# Mutating a minibinder against a WYL domain-containing protein

The target is a WYL domain-containing protein from Pseudomonadota.

Target sequence: MDKQDFQEHTRYVVTRRDESGKLRPDTIYVYRMYDDFMIVRRTNSDGRLLKLGYEDVVKIVKTVPVAKEDRFYIPDAVLEEKTWKDRTVMERYSSSPHMGK

Starting binder: SKEELKKLIEKLEEYSERELEKKYKNSSEEEKEKIRKGLEKQLKFVRKKGNARAIIDFIESIAVLLPPGIEITKKLKEYLEEALKLEKREKKQQ

Folding the sequences together gives this model.
Amino acid sequence: MDKQDFQEHTRYVVTRRDESGKLRPDTIYVYRMYDDFMIVRRTNSDGRLLKLGYEDVVKIVKTVPVAKEDRFYIPDAVLEEKTWKDRTVMERYSSSPHMGK
Amino acid sequence: SKEELKKLIEKLEEYSERELEKKYKNSSEEEKEKIRKGLEKQLKFVRKKGNARAIIDFIESIAVLLPPGIEITKKLKEYLEEALKLEKREKKQQ
Repeated sequence: MDKQDFQEHTRYVVTRRDESGKLRPDTIYVYRMYDDFMIVRRTNSDGRLLKLGYEDVVKIVKTVPVAKEDRFYIPDAVLEEKTWKDRTVMERYSSSPHMGK
Repeated sequence: SKEELKKLIEKLEEYSERELEKKYKNSSEEEKEKIRKGLEKQLKFVRKKGNARAIIDFIESIAVLLPPGIEITKKLKEYLEEALKLEKREKKQQ
């Protein structure tokens, strides 16, 4: 999909391509949008933030806008483009001893 | 319980302050202030929400800001596991 298909502070039920190239269902909340990717939170148990390319979202199944009073605050320093631009998606809190390297 | 949430928030505040001071020791005062103010604002939000999900979000913010390392990752995983247990109890009580 493309950047214009998404809005910040909106929850989407999507079909997305994972790191292995497999399609999976997911629910995401969009915190910040850049030209080629967005920073999203999966509404799963670990609350991970992800760098998600627009092209890795295959379709939007459902759109749920989030009212201003229901939005979660995250510091700007966490969402800065420079923090994410060169970052590869890596499993954090897994059995891997080198999470976040 | 709410007391357990408060204790976890206090542990996370102390831990994050200590580790971020180490990482940003040689950074400009402007950069240190930006990070500190951002996290203080997020902590105010977490205290206002008063639930485990807000704490989980705070842990992830710290994980993004801190340098990667085995000891930091292990410690944050411990805090995350504690917060997830509290969230499970919250959902049972609803």

Every structure and outcome here is a computed prediction, not a laboratory measurement.

## Step 1: proline in place of Arg53, leucine in place of Ile56

Q: In binder helix 3, both original residues graze target Asp46 and Gly47, and Arg53 also brushes target Ser45 and Phe72. What do these mutations do?

A: The modelled interface deteriorates, so the starting design remains the running best. No reliable pose emerges, perhaps because proline disturbs the helix, though leucine may contribute.

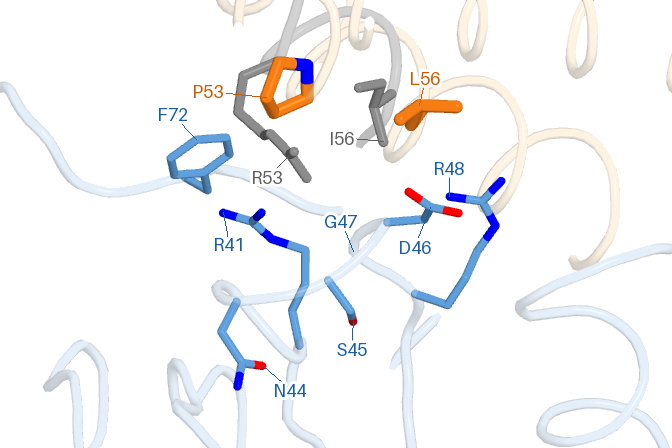
Proline and leucine in place of Arg53 and Ile56 near target Asp46 and Gly47, with old side chains gray, new ones orange and target residues blue. Throughout, dashed lines are the polar contacts of just the one model drawn; a bond that most other predictions lack is treated as absent in the text.

## Step 2: glutamine in place of Pro68

Q: This binder loop proline has no steady target contact. Does a polar replacement matter?

A: The prediction is essentially unchanged, and proline stays. Glutamine only grazes target Tyr93, probably too lightly to count.

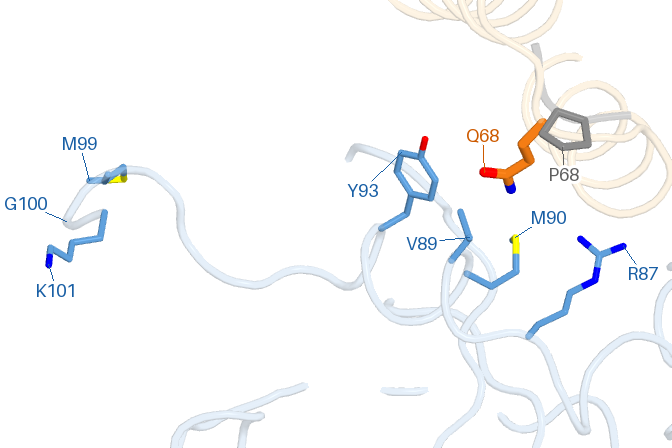
Glutamine in place of Pro68, near target Arg87 and Tyr93.

## Step 3: phenylalanine in place of Ile62

Q: Binder Ile62, in helix 3, makes no lasting contact with the target. What follows from an aromatic ring here?

A: The mutation is predicted to stabilize the complex and joins the running best. Phenylalanine also lacks a target partner, so contacts do not explain the gain.

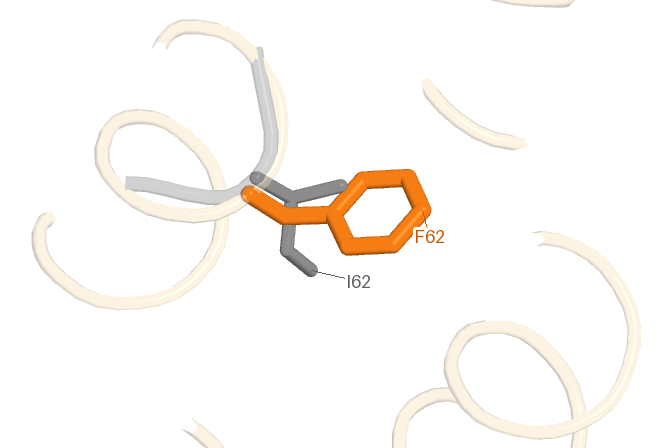
Phenylalanine in place of Ile62, with no target residue nearby.

## Step 4: glutamate in place of Asp57, glycine in place of Ile70

Q: Binder Asp57, in helix 3, rests against target Arg41 in a salt bridge, while loop residue Ile70 has no steady partner. How does the pair fare?

A: The modelled interface deteriorates, and both are dropped. Glutamate meets target Arg41 and Phe72 without the bridge, the pose shifts, and binder Phe45 leaves target Tyr73. Either mutation could be responsible.

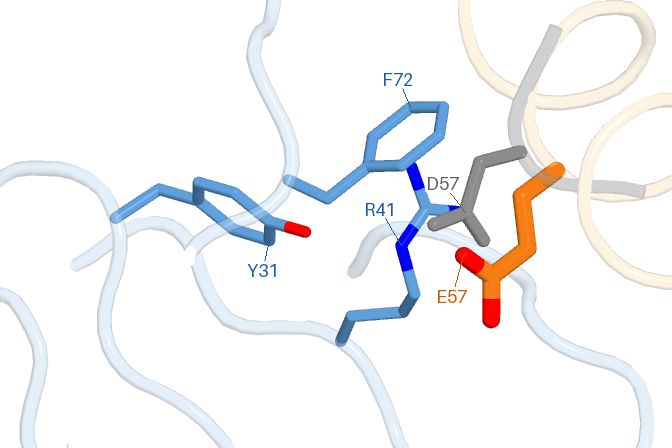
Glutamate in place of Asp57, near target Arg41 and Phe72.

## Step 5: glutamate in place of Asp57, tyrosine in place of Ile72

Q: Binder Asp57 pairs with target Arg41, and binder loop residue Ile72 leans on target Pro97. What if both change?

A: The pair is predicted to destabilize the complex greatly and is discarded. The pose shifts, with glutamate against target Arg41 and Phe72 and tyrosine unengaged. Losing both the salt bridge and the loop contact may be the cost.

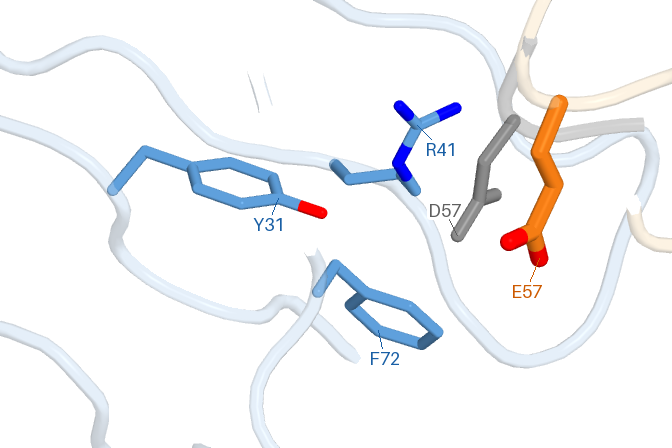
Glutamate in place of Asp57, beside target Tyr31, Arg41 and Phe72.

## Step 6: glutamate in place of Lys41, glycine in place of Glu60

Q: Binder Lys41, in helix 2, lies on target Tyr73. Binder Glu60, in helix 3, contacts target Arg48 and Leu49, hydrogen-bonding to the latter's backbone. What does replacing them do?

A: The modelled interface improves, and both carry forward. Glutamate still lies on target Tyr73, while glycine only skims the surface. In the shifted pose, binder Val46 reaches target Phe72, and binder Arg53 engages target Asn44 and Ser45. Removing a side chain may let helix 3 settle, though neither mutation is tested alone.

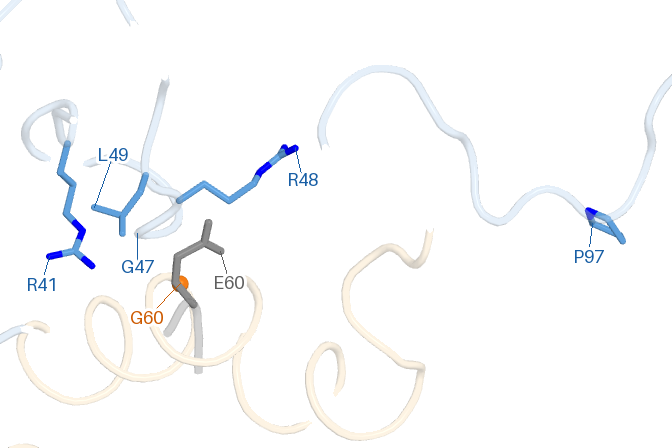
Glycine in place of Glu60, near target Gly47, Arg48 and Leu49.

## Step 7: asparagine in place of Gly69

Q: This binder loop glycine has no regular target partner. Does adding a side chain matter?

A: The modelled interface holds level, so glycine stays. Binder Ile59 gains contact with target Tyr93, but asparagine finds no partner, which may explain the tie.

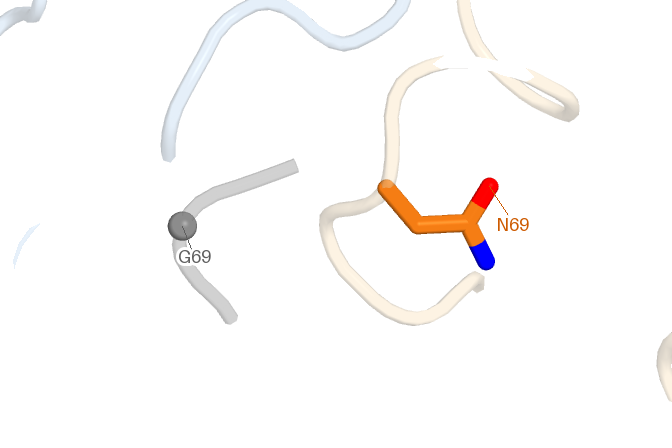
Asparagine in place of Gly69, with the old binder overlaid on the new pose and no target residue nearby.

## Step 8: glutamate in place of Asp57

Q: Binder Asp57 now touches target Phe72 and holds target Arg41 by a salt bridge and a backbone hydrogen bond. What does lengthening it alone do?

A: It is predicted to destabilize the complex, and aspartate stays. The binder adopts a different pose, with glutamate bridging to target Arg87. Reach apparently matters as well as charge.

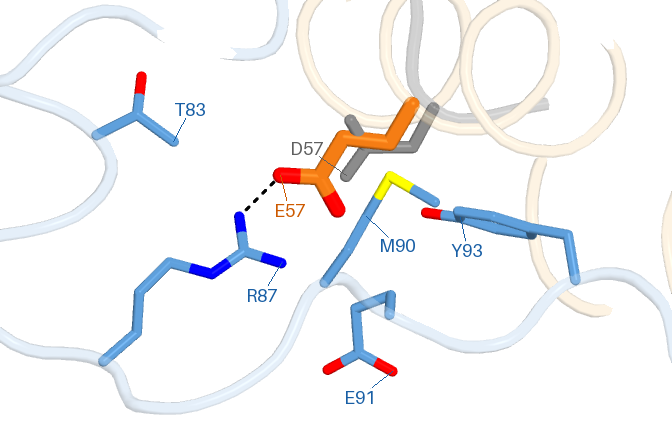
Glutamate in place of Asp57 near target Arg87, with the old binder overlaid on the new pose.

## Step 9: methionine in place of Leu65

Q: Binder Leu65, in helix 3, nestles against target Ala77 and Val78. How does another hydrophobic residue compare?

A: The modelled interface deteriorates, so leucine remains. Methionine keeps only target Val78, and the shifted pose separates binder Val46 from target Phe72. Branched leucine probably fits this patch better.

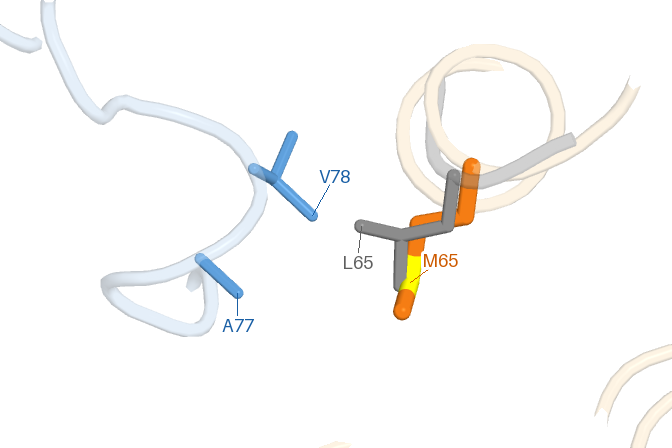
Methionine in place of Leu65, beside target Ala77 and Val78.

## Step 10: glutamate in place of Asp57, tyrosine in place of Ile72

Q: Binder Asp57 still holds target Arg41 and Phe72, but binder Ile72 now lacks a steady contact. How does this pair fare on the current running best?

A: The prediction barely moves, and neither is kept. Glutamate loses the salt bridge but preserves the packing and backbone hydrogen bond, while tyrosine stays unengaged. The contrast with step 5 suggests that the surrounding sequence matters.

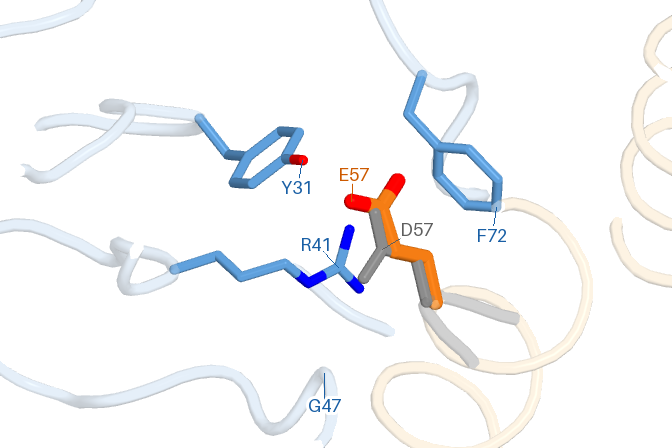
Glutamate in place of Asp57, near target Arg41, Gly47 and Phe72.

## Step 11: leucine in place of Glu41, methionine in place of Glu71, threonine in place of Lys91

Q: Binder Glu41 rests on target Tyr73. Binder Glu71 (loop) and Lys91 (helix 4) brush target Ser94 and Asn44, respectively. What happens without these charges?

A: The modelled interface deteriorates sharply, and all are rejected. Leucine still contacts target Tyr73, the other two lose touch, and the pose shifts. These small contact changes do not explain so large a decline.

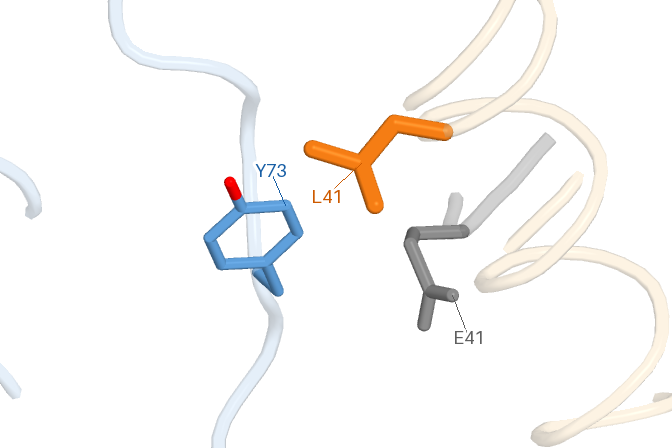
Leucine in place of Glu41, beside target Tyr73.

## Step 12: lysine in place of Ile70

Q: Binder Ile70 has no persistent target contact. What does a positive charge do in this loop?

A: It is predicted to destabilize the complex and is dropped. Lysine finds no partner, the pose shifts, and binder Val46 loses target Phe72, suggesting an indirect effect.

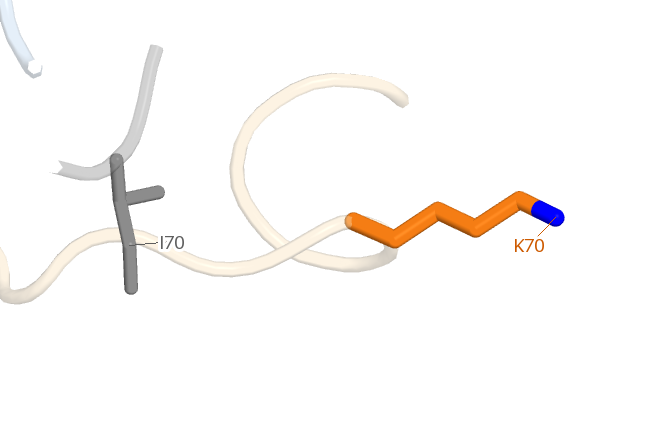
Lysine in place of Ile70, with the old binder overlaid on the new pose and no target residue nearby.

## Step 13: leucine in place of Ile35, aspartate in place of Ala54, tyrosine in place of Gly60

Q: Binder Ile35, in helix 2, grazes target Ala77. In binder helix 3, Ala54 brushes target Phe72, and Gly60 skims target Arg41 and Gly47 through Leu49. What do the replacements bring?

A: The modelled interface deteriorates greatly, leaving the running best unchanged. Leucine still grazes, aspartate presses on target Phe72, and tyrosine covers target Asp46 through Arg48. Binder Arg53 and Ile56 lose their hold on that target loop, possibly displaced by tyrosine's bulk.

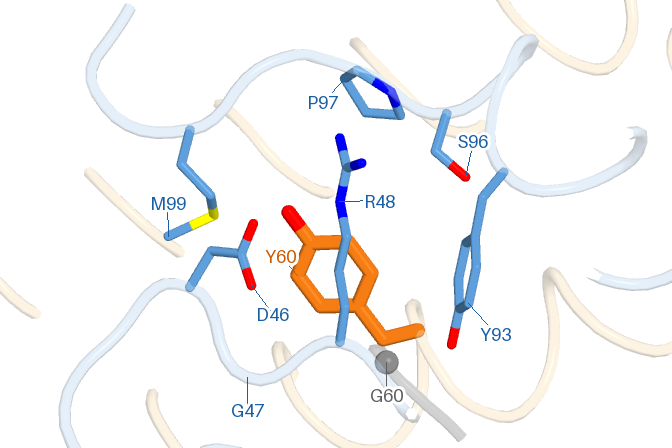
Tyrosine in place of Gly60, near target Asp46, Gly47 and Arg48.

## Step 14: aspartate in place of Ala63, asparagine in place of Gly69, tyrosine in place of Ile72

Q: Binder Ala63, in helix 3, and the two loop residues all lack steady target contacts. What happens when they change together?

A: They are predicted to stabilize the complex and enter the running best. The pose shifts and all converge on target Arg48: aspartate forms a salt bridge, asparagine makes hydrogen bonds, and tyrosine lies against it and target Asp46, bonding to their backbones. Asparagine and tyrosine found no partners earlier, so cooperation seems plausible, but aspartate is never tested alone.

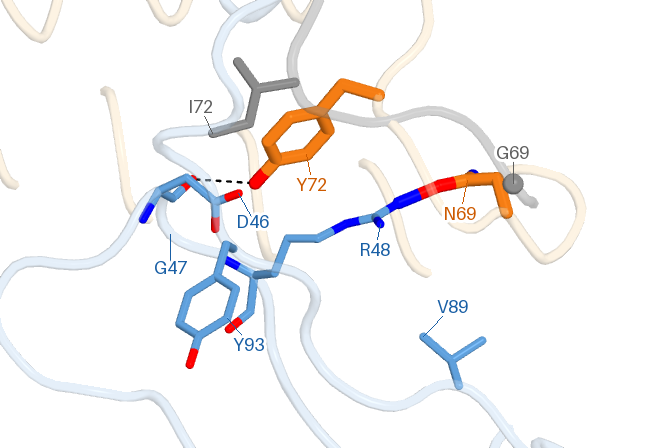
Tyrosine and asparagine in place of Ile72 and Gly69, near target Asp46 and Arg48.

## Step 15: serine in place of Gly60

Q: Binder Gly60 still skims target Arg41 and Gly47 through Leu49. What does a small polar side chain do?

A: It is predicted to destabilize the complex severely, so glycine stays. Serine hydrogen-bonds to the backbone of target Gly47, but binder Gln42 and Asn69 lose hydrogen bonds to target Tyr73 and Arg48, respectively. Even a small side chain seems to crowd this spot.

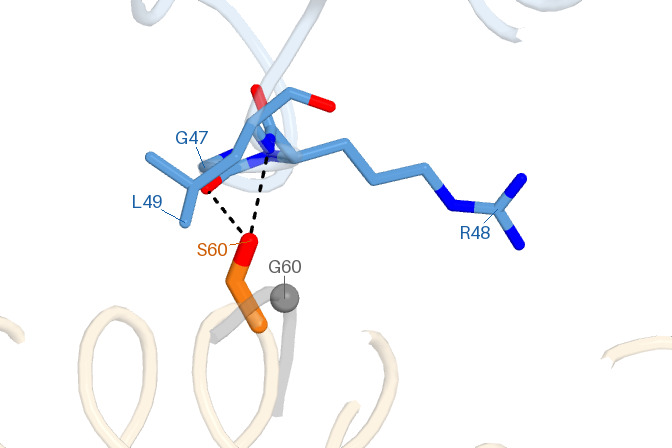
Serine in place of Gly60, beside target Gly47, Arg48 and Leu49.

## Step 16: methionine in place of Gln42, glutamine in place of Ser61, glutamate in place of Asn69

Q: Binder Gln42 (helix 2), Ser61 (helix 3) and Asn69 (loop) hydrogen-bond to the target's Tyr73 backbone, Arg41 and Arg48, respectively. How does exchanging them turn out?

A: The modelled interface deteriorates steeply, and none is kept. Methionine contacts target Phe72, Tyr73 and Pro75, glutamine meets target Phe72, and glutamate is unengaged. The added packing probably cannot repay the lost hydrogen bonds, though no single mutation can be blamed.

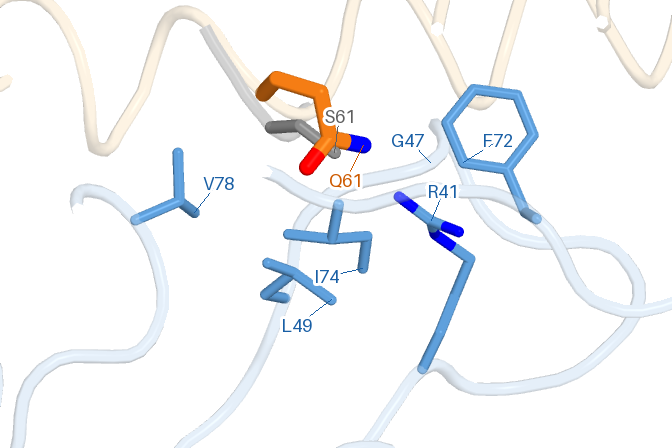
Glutamine in place of Ser61, near target Arg41 and Phe72.

## What the target wants

The overall best design combines steps 3, 6 and 14, and its modelled interface is confidently predicted and greatly improved over the start.

Final binder: SKEELKKLIEKLEEYSERELEKKYKNSSEEEKEKIRKGLEEQLKFVRKKGNARAIIDFIGSFDVLLPPNIEYTKKLKEYLEEALKLEKREKKQQ

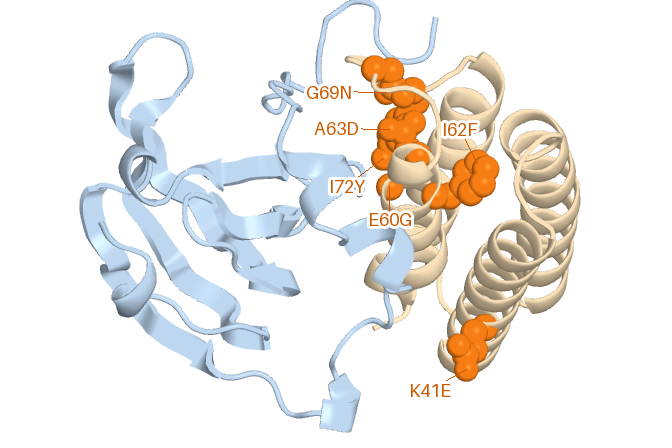
The final complex, with the target pale blue, the binder pale orange and side chains that differ from the start as orange spheres.

The predictions favor hydrophobic cover from binder Phe45 and Val46 around target Phe72 and Tyr73, and from binder Val64 and Leu65 around target Val78. Beside these, binder Gln42 supplies an amide for the backbone of target Tyr73.

They also favor short acidic and polar partners for the target's arginines: binder Asp57 and Ser61 for target Arg41, and binder Asp63 and Asn69, joined by aromatic Tyr72, for target Arg48. Glycine suits binder position 60, and phenylalanine helps at 62 without a steady target contact.

In the binder, the predictions argue against a side chain at 60, methionine at 65 and lysine at 70, and glutamate at 57 never appears in an improved design. A new contact is worth little if it costs established ones elsewhere.